# Reading a helical interface: a binder for a Cx9C-domain protein

## The starting design and how it sits

The target is the IMS import disulfide relay-system CHCH-CHCH-like Cx9C domain-containing protein from Sphaeropleales; the sequence shown may be one domain of it. The starting design is a small helical protein of 90 residues.

Target sequence: MADRRATSSELYAMSKHLAVKCSQPEVAYLNCKDKHSHPEDCLQEAKAVIKCSENLLLEMYDKAPQEFKDCVECLDYYTLDLKKCHKELKTLEQAAPLDGK

Starting design: MSKVFKIIKRIFKGFAEKLKGKEDKKAVVREALEKVEELEKEVKKRIESGENPEEEQALLAILVVLKAVLEEALSADSEEEIDEILSAFR

This is the structural model for those sequences.
Amino acid sequence: MADRRATSSELYAMSKHLAVKCSQPEVAYLNCKDKHSHPEDCLQEAKAVIKCSENLLLEMYDKAPQEFKDCVECLDYYTLDLKKCHKELKTLEQAAPLDGK
Amino acid sequence: MSKVFKIIKRIFKGFAEKLKGKEDKKAVVREALEKVEELEKEVKKRIESGENPEEEQALLAILVVLKAVLEEALSADSEEEIDEILSAFR
Repeated sequence: MADRRATSSELYAMSKHLAVKCSQPEVAYLNCKDKHSHPEDCLQEAKAVIKCSENLLLEMYDKAPQEFKDCVECLDYYTLDLKKCHKELKTLEQAAPLDGK
Repeated sequence: MSKVFKIIKRIFKGFAEKLKGKEDKKAVVREALEKVEELEKEVKKRIESGENPEEEQALLAILVVLKAVLEEALSADSEEEIDEILSAFR
């Protein structure tokens, strides 16, 4: 699963992990956007955000493959409704802790 | 969170369908980007107010990735590259 972007269900499933583990590239991108108005001006920072999310996707499937798949399937079925997938999301967080390496 | 969550859901769910048959795909991307930036401002306000900060930070993280993808799509050189970039959020 090299170098592919998360689907919407995958992104939702790992959203808490994304907020913790990709904080630095996301803050750098937002700071760049505060200083620059053209999309091209922050393209490098945008690509760093995207790359971090791709690496996190690989990490989810490596560390907690079944737990992540269960979340993705649940969110796919319920059209990204996090409340209906609460149990699956808790199980994922236990298998791949937010502050784990 | 429920209102912004619903809007993000619609952006993800309808994105590929909105692009189907469109002649100016970058116009659709620009429209989506404007909506994402509007939602970003709302979520930042909620984070500052202290309401459900963990959930709002997760939502902001999603919005930032979506914004980055949309800006990459605006810089793309071909419609095939745009389609590939955007189909990832299907």

Nothing here was tested at the bench: the structures are modelled, and so is every effect on binding.

In the model, the binder lays two helices on the target. Helix 1 places F5, I8 and F12 near the target's S8, Y12 and L82, while the K9 side chain hydrogen-bonds to the backbone of the target's T79. Helix 3 supplies most of the rest. Its A58, A61, I62, V64, V65 and A68 run along a largely greasy strip that includes the target's L11, L18, Y29, L30, V49 and I50. Charged residues flank that strip: the binder's E71 pairs with the target's K33, and its E72 with the target's R5. The C-terminal loop, with A88 and F89, rests near the target's R5 and L11.

## The middle of helix 3

What happens when two neighbours on helix 3 become more polar, with V64→R and A68→T together? The predicted effect is strongly negative, and the starting design remains the current lead. V64 had nestled among the target's E26, Y29, L30 and V49, and A68 against Y29, A46, V49 and I50. With both replacements, the model no longer places the binder reliably, so the new contacts cannot be read. A likely reason is that a long, charged arginine suits this greasy pocket poorly, though the pair doesn't show which replacement matters more.

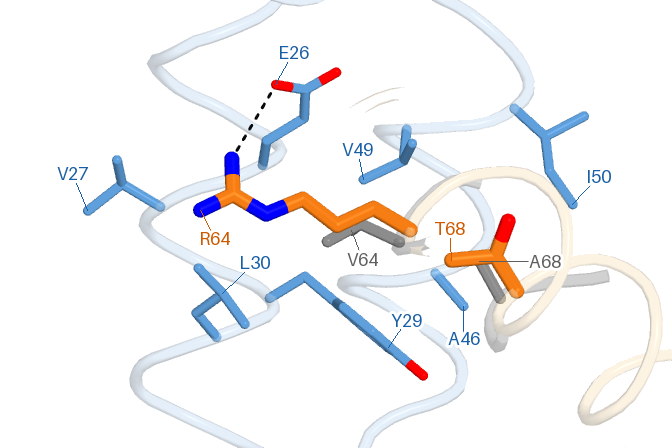
Close-up of V64→R and A68→T, with the old side chains gray, the new ones orange and the target's residues, including E26, Y29, L30 and V49, blue. Here and below, any dashes link polar atoms that lie close in one sampled model; the text counts only contacts that most of the models share.

Can helix 3 take a new charge and a reshaped one, A61→E with K67→R? Predicted binding is reduced, and the current lead stands. A61 had sat against the target's L18 and A19; E61 still touches them and adds S15, but lies close to the target's E26. R67 keeps the contact with Y29 and reaches K33. The whole pose moves, and helix 1 loses its hold on Y12 and L82. Repulsion between like charges at either site may contribute.

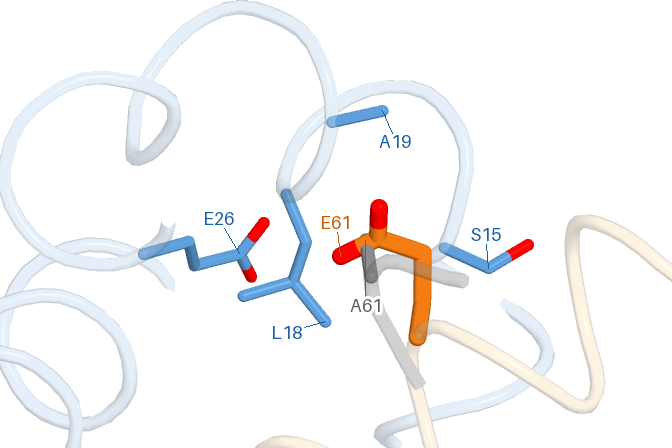
Close-up of A61→E beside the target's S15, L18, A19 and E26.

## Helix 1, the tail loop and helix 3

What do larger greasy side chains do at the edges, with K13→I on helix 1 and A88→L in the C-terminal loop? Predicted binding is essentially unchanged, so neither replacement is carried forward. I13 settles on the target's T79, which K13 had only grazed. L88 trades A88's contact with R5 for A6, T7 and L11, and its backbone bonds to that of S8. R90's backbone hydrogen bond to S8 disappears, however, so gains and losses may roughly cancel.

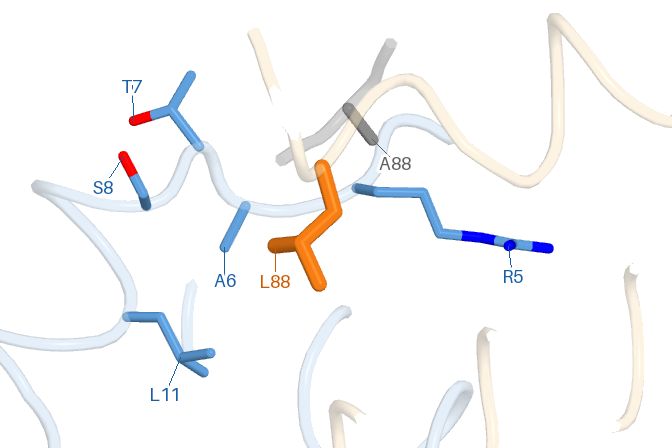
Close-up of A88→L with the target's R5, A6, T7, S8 and L11.

How does the design respond to bulkier greasy residues at two sites already facing the target, F5→W on helix 1 and A68→I on helix 3? The modelled interface improves, and this design becomes the current lead, carrying both replacements. W5 keeps F5's contacts with the target's Y12 and L82, and its backbone now hydrogen-bonds to Y12. I68 touches the same residues as A68 did: Y29, A46, V49 and I50. Larger hydrophobic side chains plausibly cover more of these greasy surfaces, but the two replacements came together and their shares are unknown.

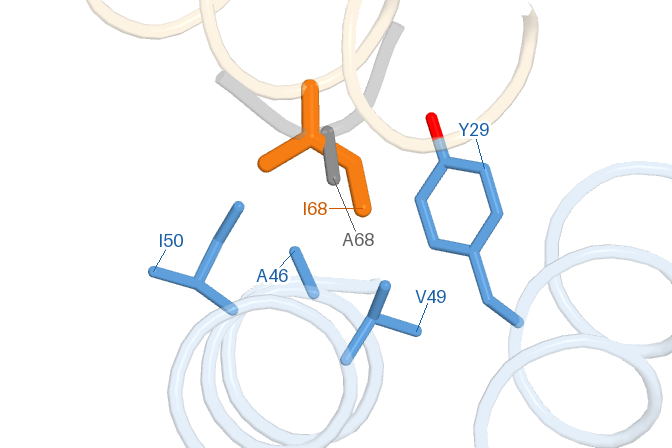
Close-up of A68→I among the target's Y29, A46, V49 and I50.

## The two ends of helix 3

Does an extra polar group help near one end of helix 3, if A58→Q is joined by E72→D near the other? The modelled interface deteriorates, and the current lead is kept. At first sight the local contacts look healthy: Q58 still rests on the target's S15 and K16 and adds a hydrogen bond to S15, while D72 retains the salt bridge with R5. The losses lie elsewhere, including W5's backbone hydrogen bond to Y12 and F12's contact with L80. Nothing at the replaced sites explains them.

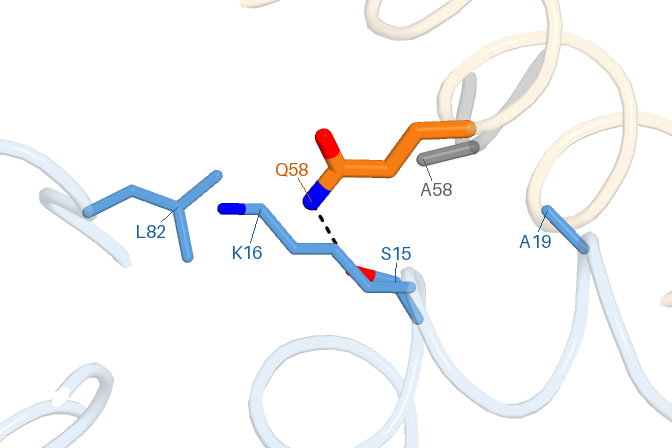
Close-up of A58→Q near the target's S15, K16, A19 and L82.

## Helix 2 and its neighbours

What comes of two modest swaps, I8→L on helix 1 and K44→Q on helix 2? The model predicts a gain, so both are carried forward in a new current lead. L8 keeps the contact with the target's Y12 that I8 had. Q44 merely skims L30, where K44 had rested against it. Elsewhere I62 picks up L11 and V64 lets go of V49. The contacts don't really account for the improvement, and neither replacement can claim it alone.

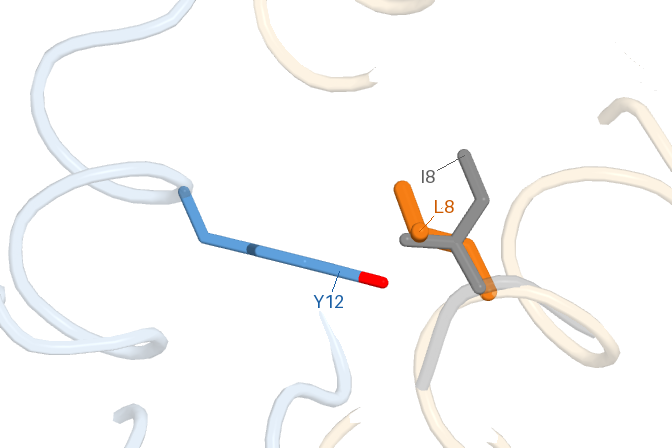
Close-up of I8→L at the target's Y12.

What if helix 2 receives a glycine, Q44→G, while helix 3 has a charge reversed, E71→K? There is a large predicted loss, and the current lead remains. E71 had hydrogen-bonded to the target's Y29 and formed a salt bridge with K33; K71 holds neither in a lasting way, and G44 has no steady contact. The pose also shifts, costing K9 its hydrogen bond to the backbone of T79. Putting one lysine opposite another is an obvious suspect, although the glycine could share the blame.

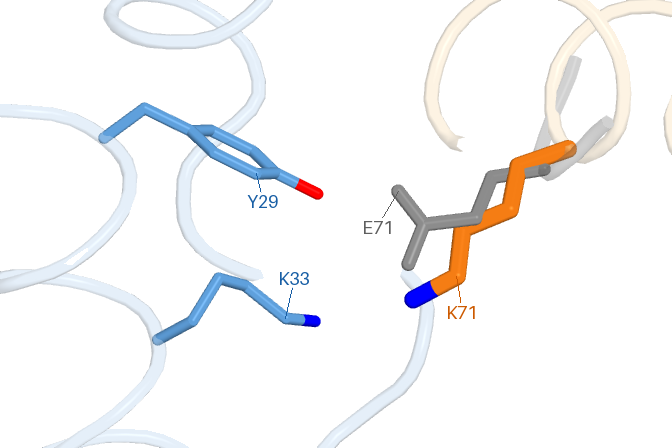
Close-up of E71→K near the target's Y29 and K33.

Could a large aromatic on helix 2 make a new contact, with E40→W placed alongside Q44→G? Predicted binding is again heavily reduced, and the current lead is unchanged. W40 does reach the target's Y29 and L30, where E40 had little hold, while G44 again makes no steady contact. Yet W5's backbone hydrogen bond to Y12, K9's contact with L80 and E54's contact with K16 are all lost. Glycine tends to loosen helices, which may matter here, but this pair cannot separate it from the tryptophan.

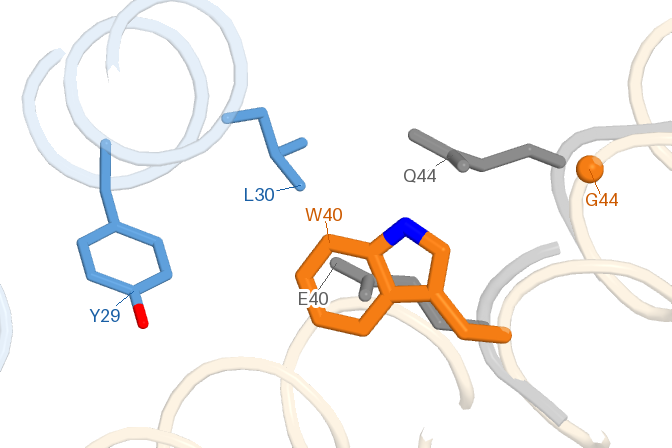
Close-up of E40→W and Q44→G beside the target's Y29 and L30.

## Helix 3 and the tail

Do slightly larger branched residues improve the centre of helix 3, with V64→I and V65→I? The predicted effect is neutral, and the valines stay. I64 touches the target's E26, Y29 and L30, just as V64 did. I65 keeps L11 and adds L18, while K13 on helix 1 loses L80. Valine and isoleucine are so alike in character that a flat result is unsurprising.

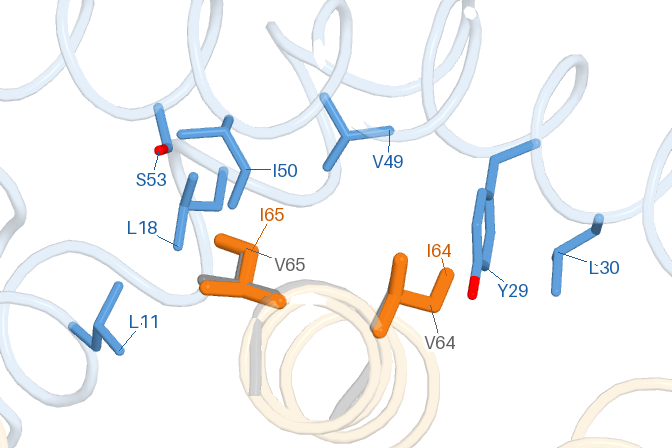
Close-up of V64→I and V65→I, with target residues including L11, L18, Y29 and L30.

How much hangs on the charges at E72 and R90, if they give way to E72→Q and R90→L? Predicted binding is about the same, and the current lead holds its place. E72 had a salt bridge with the target's R5, whereas Q72 finds no steady partner. R90 and L90 both only graze the target, at S8 and T7 respectively. F89's backbone gains hydrogen bonding with S8, which may offset the lost charge pair.

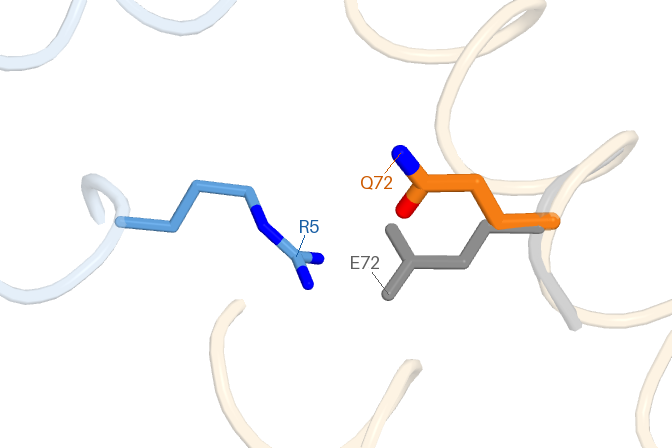
Close-up of E72→Q near the target's R5.

What follows from a charge reversal and a small trim on helix 3, E54→K with I62→V? The modelled interface neither gains nor loses noticeably, and neither replacement is kept. E54 had paired with the target's K16 while sitting near the like-charged E93; K54 has no steady contact. V62 still meets L11 and S15 but gives up Y12. Losing an attraction and a repulsion together may leave little net change.

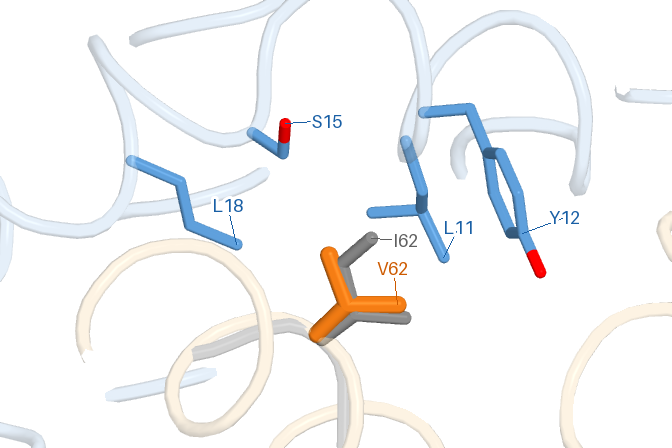
Close-up of I62→V with the target's L11, Y12, S15 and L18.

Can the paired acids on helix 3 become uncharged, with E71→A and E72→I? Predicted binding falls sharply, and the current lead keeps both glutamates. E71 had bonded to the target's Y29 and K33, and E72 to R5. The model cannot settle on a dependable arrangement for the new design, so its contacts are uncertain. Removing two negative charges that face positive residues is a reasonable explanation.

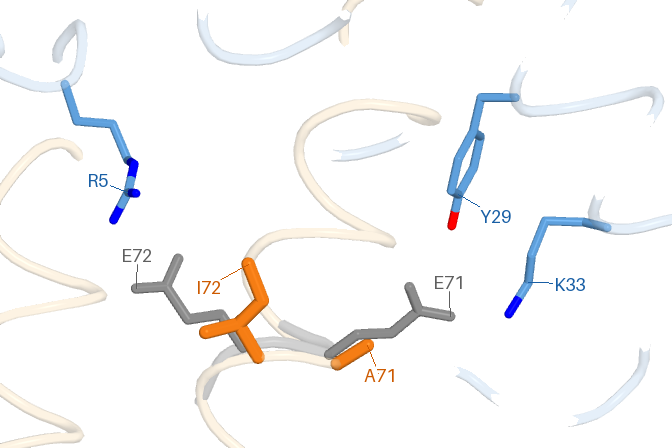
Close-up of E71→A and E72→I, the variant laid onto the earlier design's pose, with the target's R5, Y29 and K33.

What does a proline do within helix 3, when V64→P comes with E54→A? The predicted effect is severely negative, and the current lead is retained. P64 lands on the target's L11 and Y12 instead of E26, Y29 and L30. A54 loses the salt bridge with K16, the pose shifts, and W5 comes away from Y12 and L82. Proline commonly disrupts helices, so it is the likelier culprit, though not an isolated one.

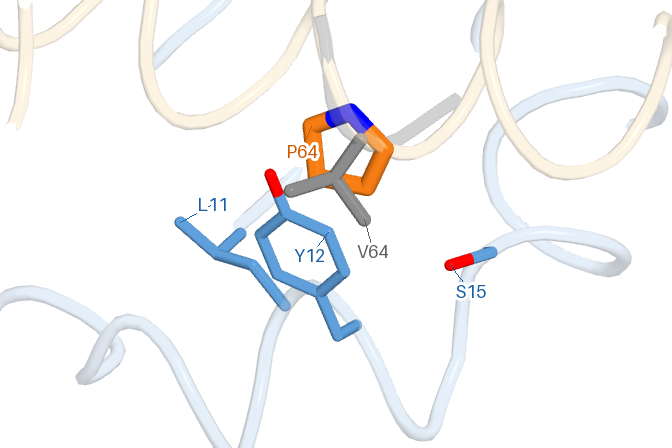
Close-up of V64→P, the old binder laid onto the new pose, with the target's L11, Y12 and S15.

Does a little more bulk on helix 3 and in the tail help, through V64→I and A88→V? Predicted binding is unchanged, and neither replacement is adopted. I64 again repeats V64's contacts with the target's E26, Y29 and L30. V88 rests on T7, where A88 had only brushed the nearby loop, but V69 loses R5. The added bulk is small, and so is its apparent consequence.

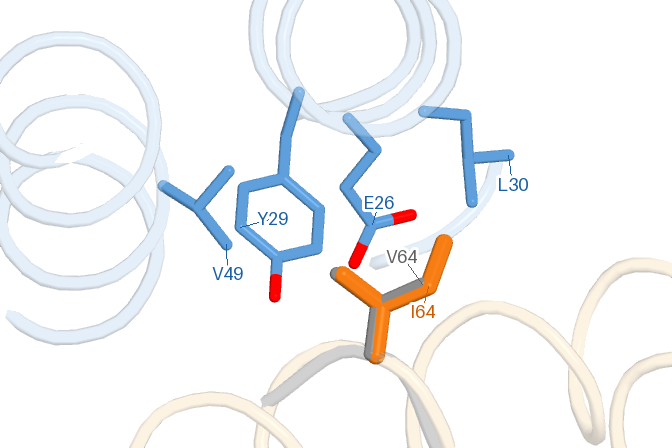
Close-up of V64→I with the target's E26, Y29, L30 and V49.

## Helix 1 against Y12 and the T79–L80 loop

Is the lysine on helix 1 exchangeable for a neutral polar residue, in K9→Q with A88→I? There is a steep predicted loss, and the current lead stays in place. The Q9 side chain still hydrogen-bonds to the backbone of the target's T79. Missing are the position's own backbone hydrogen bond to Y12 and its contact with L80; W5's backbone bond to Y12 goes too. I88, meanwhile, rests on R5, and its backbone bonds to that of S8. Glutamine's shorter side chain may explain the lost L80 contact, but the pair leaves the main cause open.

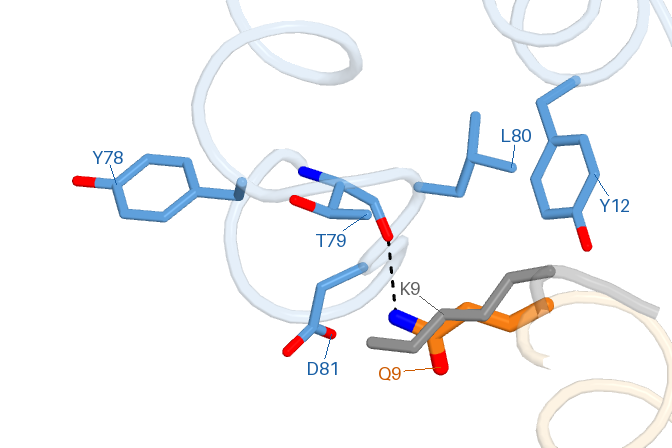
Close-up of K9→Q around the target's Y12, Y78, T79, L80 and D81.

What if helix 1 swaps its chemistry around, greasy at one site and polar at the other, with K9→L and F12→Q? The modelled interface deteriorates, and the current lead survives. L9 rests on the target's Y12 and L80 but gives up K9's hydrogen bonds to Y12 and T79. Q12 gains hydrogen bonds to S8 and Y12, yet loses F12's contacts with L11 and L80. Giving up a large aromatic on a partly greasy surface is a plausible cost.

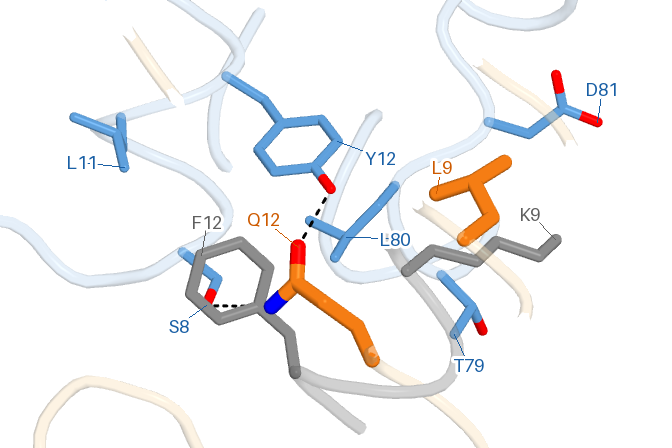
Close-up of K9→L and F12→Q, with the target's S8, L11, Y12, T79, L80 and D81.

## The best design and what this target wants

The overall best is the starting design with F5→W, I8→L, K44→Q and A68→I. Its predicted gain over the start is large, and the model places it confidently.

Final design: MSKVWKILKRIFKGFAEKLKGKEDKKAVVREALEKVEELEKEVQKRIESGENPEEEQALLAILVVLKIVLEEALSADSEEEIDEILSAFR

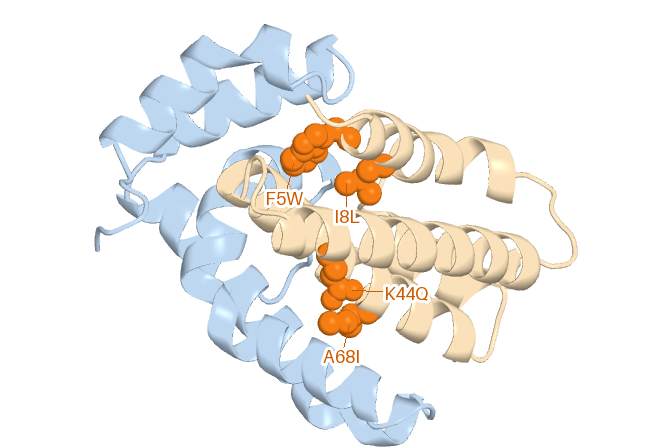
The whole final complex, with the target pale blue, the binder pale orange and the side chains that differ from the start shown as orange spheres.

The predictions favor a greasy helix 1 with one well-placed lysine. W5, L8 and F12 meet the target's Y12 and its neighbours, while K9 adds hydrogen bonds at Y12 and T79. Both designs that replace K9 lose ground, though each also changes another site.

On helix 3, position 64 wants a medium-sized hydrophobic residue: valine and isoleucine look interchangeable, while arginine and proline appear only in designs with large predicted losses. Isoleucine at 68 belongs to an improved pair, threonine to a failing one. Positions 58 and 61 are best left small, since glutamine and glutamate there each accompany a loss.

Charge matters most plainly at E71, opposite the target's K33; both designs that replace it fall far behind, again with companions. E72 and E54 seem more forgiving, as each has a replacement within a neutral pair. The tail at 88 accepts leucine or valine without clear benefit.

What to avoid, then, is acid near the target's E26, lysine facing K33, proline within helix 3, and glycine at position 44, which features in two large predicted losses. Because nearly all these replacements came in pairs, they are best treated as leads for single-change comparisons.